# Mutating a nanobody against an AMP-binding enzyme domain

The starting design was a 113-residue nanobody set against a largely helical patch on its target, an AMP-binding enzyme C-terminal domain-containing protein from Actinomycetota. All structures and binding outcomes here were computed, and none was measured. Numbering is sequential along each chain.

Target: MAIVDRKKELYIVNGFNVSPAEVEALLLLEGSLAQAAVVGVPDPVSGEAGVAYVVPRPGTRADPEALRAWARANMSGYKVPRRMIVVDALPTNVNGKIDKLALRERLAHEG

Starting nanobody: QVQLQESGGGLVQAGGSLRLSCAASGNDFSKDIFGWYRQAPGKEREFVAAISSKGTTGYADSVKGRFTISRDNAKNTVYLQMNSLKPEDTAVYYCASAKPGYWGQGTQVTVSS

This is the structural model for those sequences.
């Protein structure tokens, strides 16, 4: 069965597998973020593209362009999220875990 | 050019511990980001943990609370302390630099039930 839930483990950018968990962990290494959540979304050129929702540490500001520049310097290019979206908080499900379905719904409603 | 050599793998019973080491040479170790990855037979290589040049760490959910990544810049070495090991942790473990993506040859970890 080829219908494996790849949304939980991987998305594909130009044929390369990308792990959201890896990208999230790498982004946190920059130091200004309290949280990061990465989702893959459809993209007509690359197949899928990464979108990162990031929460700044208390008392800091996150600059999406600076974060993307840091990511380009610190990870392989295909892993760098296409978009960086700064938010105050990430949605959580009933178990207190980040609700990536809610994040994907936000992106779908943006048009 | 960088070379990475993993060591410390072996056979351990479930619930046990192992410490992996990754010796790096031929690079500017103190400024590099390093990670540990693993690959079980028939599966894709998966992320385990990463550590920044300043010692900030990140972990995959499956190992959080059980594994600890660390580094010793004086010895150009990265470590992975693995506690509370489970059969699901059985894999070849690889050390890697995050960019430009150099990899070691790997060390086998086998966790028996």
């Amino acid at each position: 069965m080829a219908i494996v839930d790849r949304k939980k483990e991987l998305y594909i950018v130009n044929g390369f597998n990308v792990s959201p968990a890896e990208v999230e962990a790498l982004l946190l290494l920059e130091g200004s973020l309290a949280q990061a959540a990465v989702v893959g979304v459809p993209d007509p050129v690359s197949g899928e593209a990464g979108v990162a929702y990031v929460v700044p540490r208390p008392g800091t500001r996150a600059d999406p362009e600076a974060l993307r520049a840091w990511a380009r310097a610190n990870m392989s290019g295909y892993k760098v999220p296409r978009r960086m979206i700064v938010v105050d908080a990430l949605p959580t499900n009933v178990n207190g875990k980040i609700d990536k379905l809610a994040l994907r719904e936000r992106l779908a409603h943006e048009g | 050019q960088v070379q990475l050599q993993e060591s410390g793998g072996g056979l351990v019973q479930a619930g046990g511990s192992l410490r992996l080491s990754c010796a790096a040479s031929g690079n500017d170790f103190s400024k590099d980001i390093f990670g540990w990855y693993r690959q079980a037979p028939g599966k894709e290589r998966e992320f385990v943990a990463a550590i920044s040049s300043k010692g900030t760490t990140g972990y995959a959910d499956s190992v959080k609370g059980r594994f600890t990544i660390s580094r010793d810049n004086a010895k150009n070495t990265v470590y992975l302390q693995m506690n509370s090991l489970k059969p699901e942790d059985t894999a070849v473990y690889y050390c890697a630099s995050a960019k430009p993506g150099y990899w070691g040859q790997g060390t086998q970890v086998t966790v028996s039930s």

In the binder's framework, Tyr37 hydrogen-bonded to target Glu22, and Phe47 lay against Glu22 and Ala25. Ile33 of CDR1 met target Leu29, Trp70 and Asn74, while Ser52 and Thr56 of CDR2 also rested on Leu29. Lys99 of CDR3 contacted target Asn74 and hydrogen-bonded to the backbone of Arg72.

## Design 1: A98I

A98I replaced a CDR3 alanine that only grazed target Asn74, Met75 and Ser76. For this variant, we would expect much stronger binding than the starting design's. Ile98 settled against target Leu26 and Met75, probably filling hydrophobic space that alanine could not reach. This became the running best.

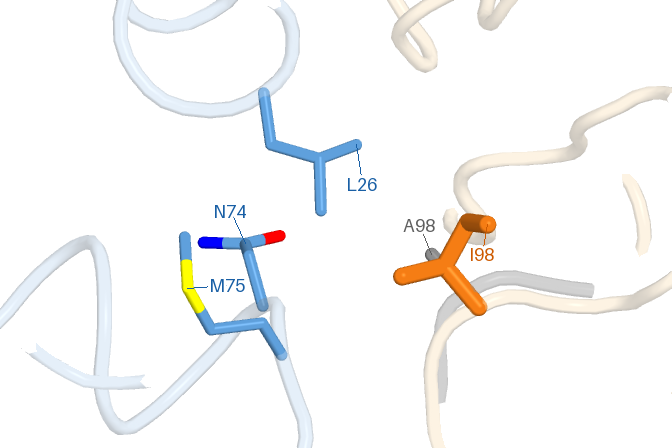
A98I near target Leu26, Asn74 and Met75, with the old side chain gray, the new one orange and target residues blue. The close-ups each come from a single predicted structure, whose polar contacts are dashed; the description keeps to bonds found in a majority of the models.

## Design 2: S52D, I98V

These mutations changed Ser52, on target Leu29, and Ile98, on Leu26 and Met75. Carrying both, the nanobody was predicted to bind more weakly than the running best. Asp52 hardly reached Leu29, and Val98 kept only Leu26. Either the charge beside a leucine or the shorter hydrophobic side chain could have been responsible.

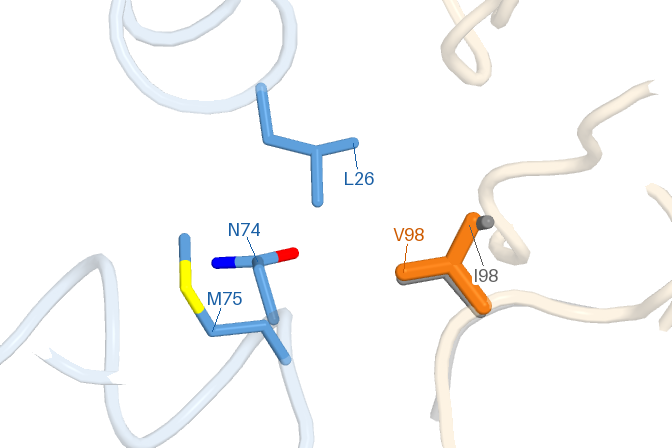
I98V near target Leu26, Asn74 and Met75.

## Design 3: G58I, Y59R

In CDR2, Gly58 lightly touched target Ala25 and Leu29, and Tyr59 brushed Ala25. The binder with G58I and Y59R underperformed the running best in the prediction. Ile58 lay against target Ala25, Leu28 and Leu29, while Arg59 found no lasting partner. The added contact may have been crowding, or losing the tyrosine may have outweighed it.

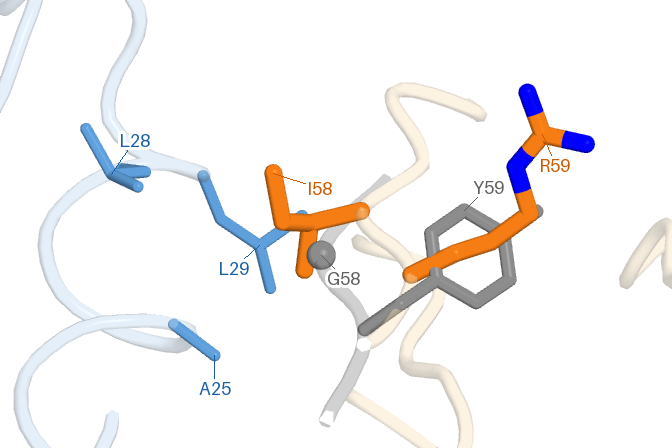
G58I and Y59R with target Ala25, Leu28 and Leu29.

## Design 4: K99Q

Lys99 hydrogen-bonded to the target's Arg72 backbone and lay along Asn74 and Met75. In the model, K99Q appeared to compromise binding severely. Gln99 retained only Asn74, and the nanobody moved on the target. Lysine's long, positively charged side chain probably suited the backbone carbonyls exposed at this helix end.

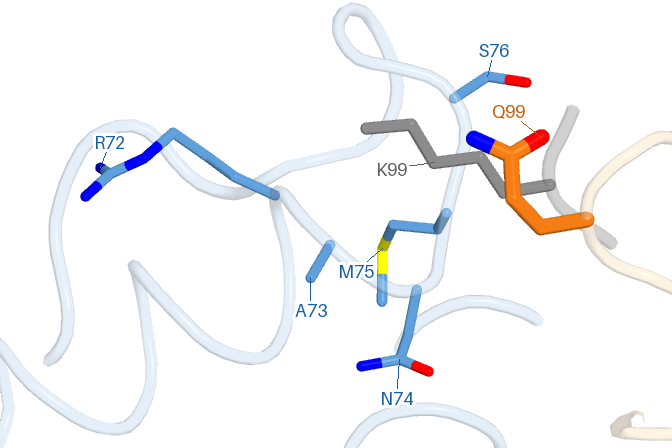
K99Q beside target Arg72 through Ser76.

## Design 5: I33M, T56R

Ile33 sat against target Leu29, Trp70 and Asn74, and Thr56 against Leu29. With I33M and T56R, we would expect stronger binding than the running best's. Met33 kept the same partners, while Arg56 held Leu29, reached Gly31 and hydrogen-bonded to the Glu30 backbone. Arginine's reach or methionine's flexibility could explain the gain, and both were carried forward.

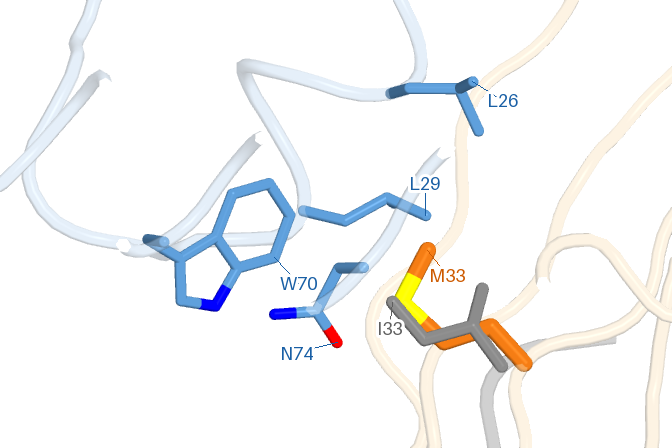
I33M among target Leu26, Leu29, Trp70 and Asn74.

## Design 6: M33E, G58Q

Met33 contacted target Leu29, Trp70 and Asn74, while Gly58 skimmed Ala25 and Leu29. Carrying M33E and G58Q, the nanobody was predicted to be a far weaker binder. Glu33 lost Trp70 and only grazed the others, although Gln58 met target Ala25, Leu28 and Leu29, and Lys99 gained Ala73. A carboxylate probably suited this hydrophobic patch poorly, but glutamine may also have contributed.

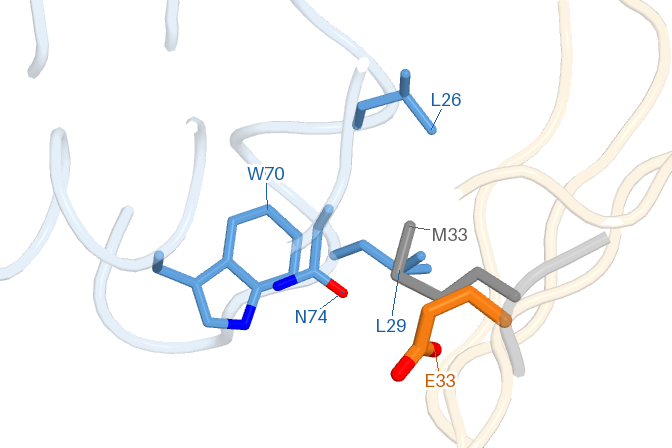
M33E among target Leu26, Leu29, Trp70 and Asn74.

## Design 7: R56T, G58M, I98L

These mutations replaced Arg56, spanning target Leu29 to Gly31; Gly58, close to Ala25 and Leu29; and Ile98, on Leu26 and Met75. The variant's computed binding fell far below the running best's. Thr56 lost the backbone hydrogen bond, Met58 met target Ala25, Leu28 and Leu29, and Leu98 touched its neighbors only faintly. Leucine's different branching may have spoiled the fit, though its effect was not isolated.

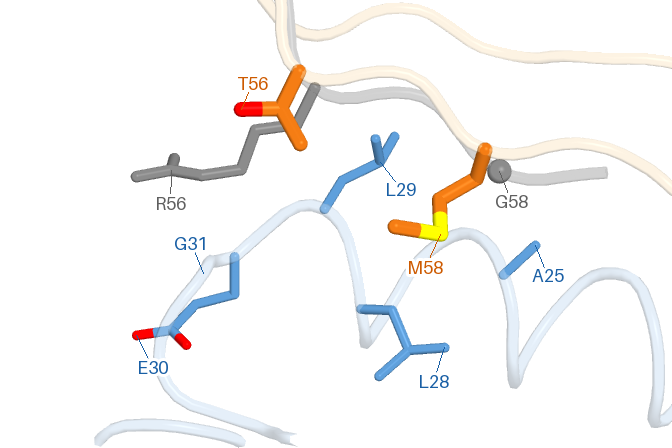
R56T and G58M with target Ala25 and Leu28 through Gly31.

## Design 8: T57S

Thr57 of CDR2 made only glancing contact with target Leu29. In the model, T57S appeared to be neutral. Ser57 touched Leu29 just as lightly, suggesting that threonine's methyl group added little. The running best kept threonine.

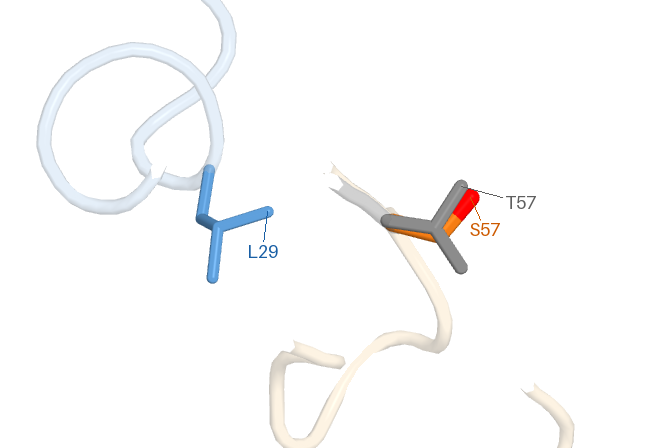
T57S near target Leu29.

## Design 9: S52V, K99V

Ser52 rested on target Leu29, and Lys99 linked to the Arg72 backbone, Asn74 and Met75. For the S52V and K99V variant, we would expect much weaker binding. Val52 kept Leu29, but Val99, whose side chain cannot hydrogen-bond, held only Asn74. Met33 also lost target Leu29 and Trp70, and Ile98 lost Leu26, suggesting a wider loosening.

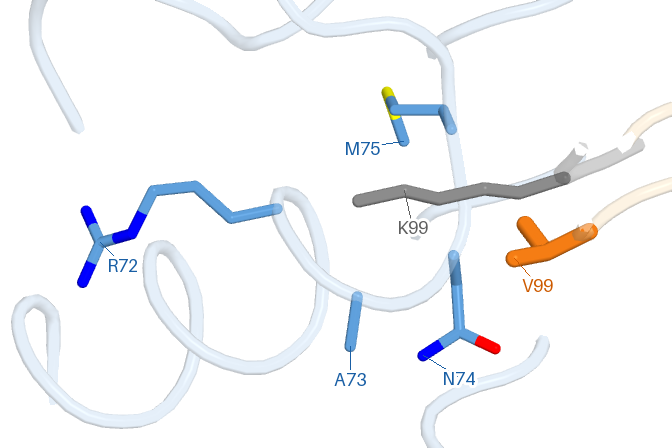
K99V beside target Arg72 through Met75.

## Design 10: R56P, Y59E, K99R

Arg56 and Lys99 hydrogen-bonded to the target backbone at Glu30 and Arg72, respectively, while Tyr59 brushed Ala25. Carrying R56P, Y59E and K99R, the nanobody was predicted to bind far less well. Both hydrogen bonds disappeared: Pro56 kept only Leu29, and Arg99 lay on Ala73 and Asn74. Glu59 still grazed Ala25. Positive charge at 99 did not preserve the bond in this combination, so lysine's shape may also matter.

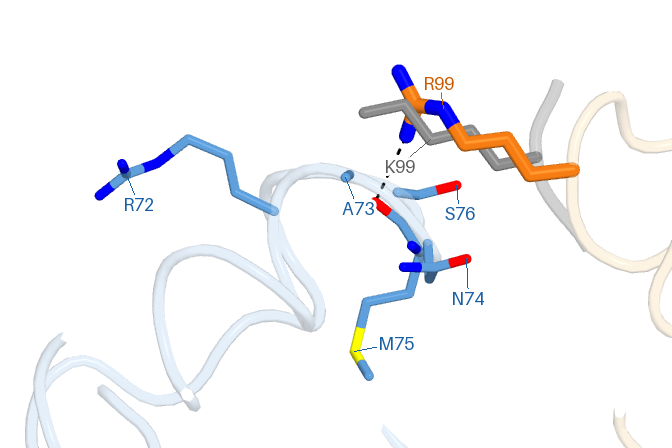
K99R beside target Arg72 through Ser76.

## Design 11: R56K, G58R, I98V

Arg56 spanned target Leu29 to Gly31, Gly58 skimmed Ala25 and Leu29, and Ile98 met Leu26 and Met75. The binder with R56K, G58R and I98V greatly underperformed the running best in the prediction. Its placement on the target was too uncertain for contacts to explain why.

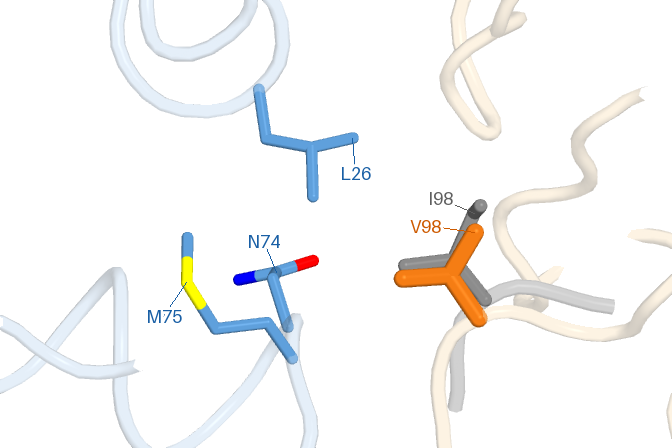
I98V near target Leu26, Asn74 and Met75.

## Design 12: D32L, G101D

Neither Asp32 in CDR1 nor Gly101 in CDR3 touched the target consistently. In the model, D32L with G101D appeared to boost binding. The new residues also lacked stable contacts, so any explanation, such as altered loop shape, is speculative. Both joined the running best.

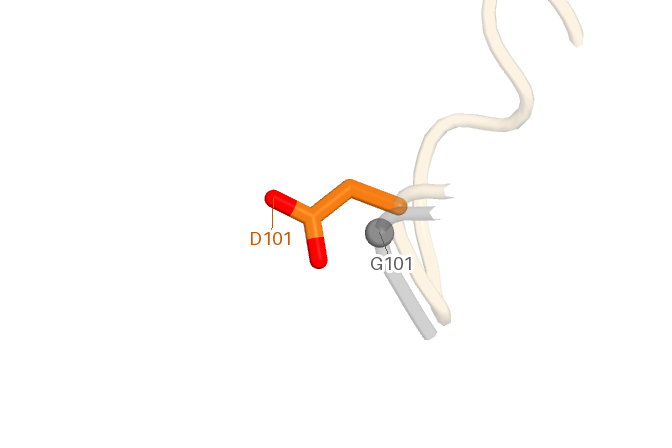
G101D, with no target residue close enough to be drawn.

## Design 13: A50D

Ala50 of CDR2 lightly touched target Leu26 and Leu29. For A50D, we would expect far weaker binding than the running best's. Asp50 pressed against target Ala25 and Leu29, the nanobody changed position, and Met33 lost Asn74. Burying a charge against this nonpolar helix face was probably costly.

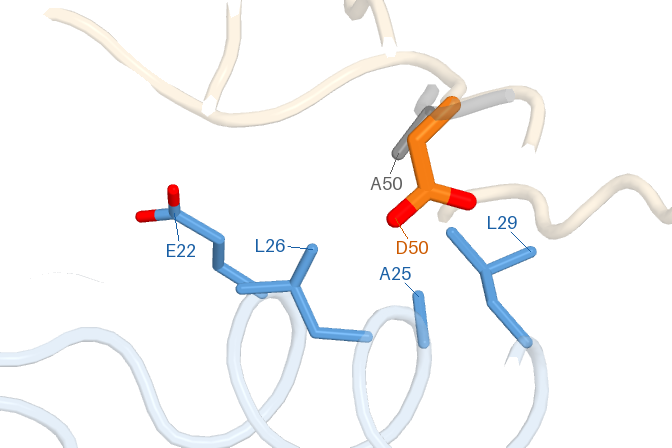
A50D facing target Glu22, Ala25, Leu26 and Leu29.

## Design 14: M33L, S52I

Met33 and Ser52 shared target Leu29, and Met33 also met Trp70 and Asn74. Carrying M33L and S52I, the nanobody was predicted to bind much more weakly. Leu33 kept only Asn74, while Ile52 stayed on Leu29 and Asp101 gained a hydrogen bond to target Ser76. Leucine may have fitted poorly, or the bulkier Ile52 may have displaced it.

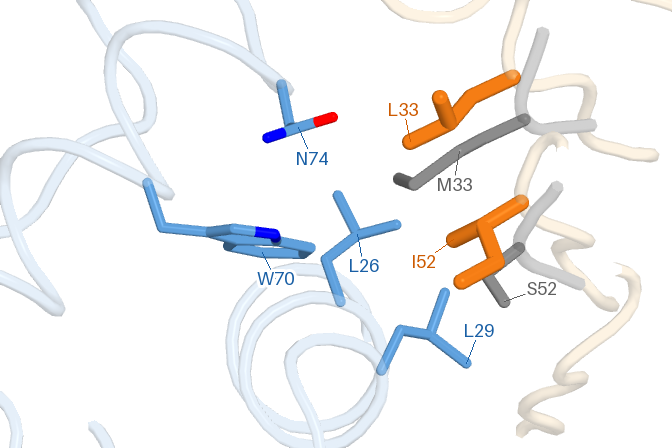
M33L and S52I with target Leu26, Leu29, Trp70 and Asn74.

## Design 15: M33F, G58A, D101P

Met33 lay on target Leu29, Trp70 and Asn74, Gly58 skimmed Ala25 and Leu29, and Asp101 had no consistent partner. The binder with M33F, G58A and D101P was predicted to outbind the running best. Phe33 kept methionine's partners, Ala58 rested on Ala25, and Pro101 grazed target Ser76. Aromatic packing, a well-fitted methyl group or a stiffer CDR3 could each have helped, and all were carried forward.

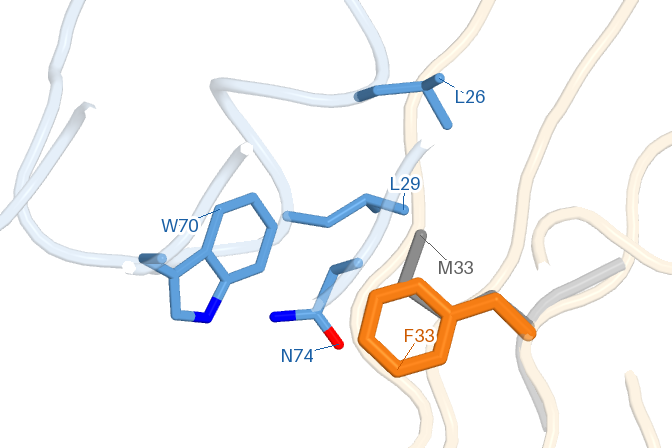
M33F among target Leu26, Leu29, Trp70 and Asn74.

## Design 16: S52T, R56Y, T57Q

Ser52 rested on target Leu29, Arg56 lay along Leu29, Glu30 and Gly31, and Thr57 brushed Leu29. In the model, S52T, R56Y and T57Q together appeared to compromise binding badly. Thr52 held Leu29, but Tyr56 and Gln57 scarcely reached it, and Phe33 lost it. Ala58 gained Leu29 and Glu44 met target Leu10, apparently too little to offset the disturbed packing.

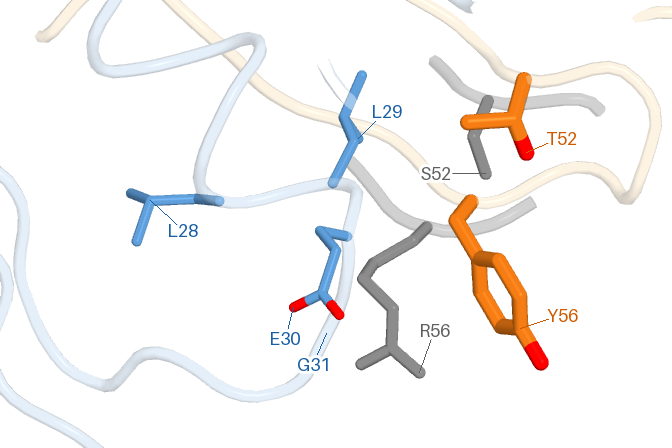
R56Y and S52T with target Leu28 through Gly31.

## The final design

Design 15 was the best overall, with a confidently modelled interface and predicted binding far stronger than at the start. It carried D32L, I33F, T56R, G58A, A98I and G101P.

Final nanobody: QVQLQESGGGLVQAGGSLRLSCAASGNDFSKLFFGWYRQAPGKEREFVAAISSKGRTAYADSVKGRFTISRDNAKNTVYLQMNSLKPEDTAVYYCASIKPPYWGQGTQVTVSS

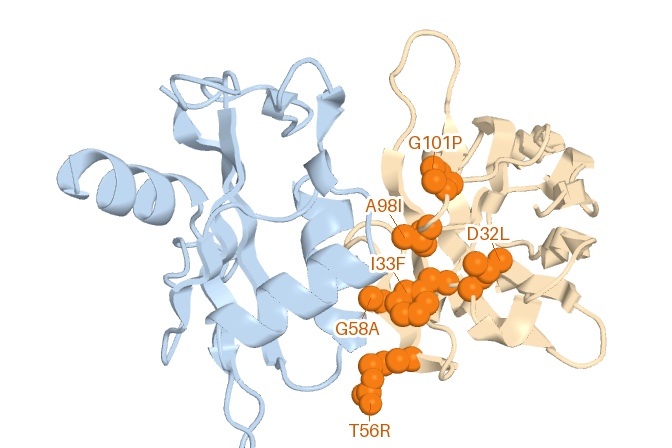
The final complex, with the target pale blue, the binder pale orange and side chains that differ from the start as orange spheres.

## What this target wants

The predictions favor hydrophobic cover for the target's Ala25, Leu26, Leu29 and Trp70. On the binder, that means isoleucine at 98, against Leu26, and phenylalanine or methionine at 33, against Leu29 and Trp70. Long, positively charged side chains suit the edges: lysine at 99, bonding to the target's Arg72 backbone, and arginine at 56, along Leu29 to Gly31.

The framework supplied further contacts, untested by mutation. In the final model, Tyr37 hydrogen-bonded to target Glu22, Phe47 covered Glu22 and Ala25, and Glu44 formed a salt bridge with target Arg6.

The predictions also favor small binder residues facing the helix: alanine at 50, serine at 52, and alanine or glycine at 58. They argue most directly against aspartate at 50 and against replacing Lys99. Glutamate or leucine at 33, valine or leucine at 98, and larger residues at 52 or 58 also look best avoided, although these were tested only alongside other mutations.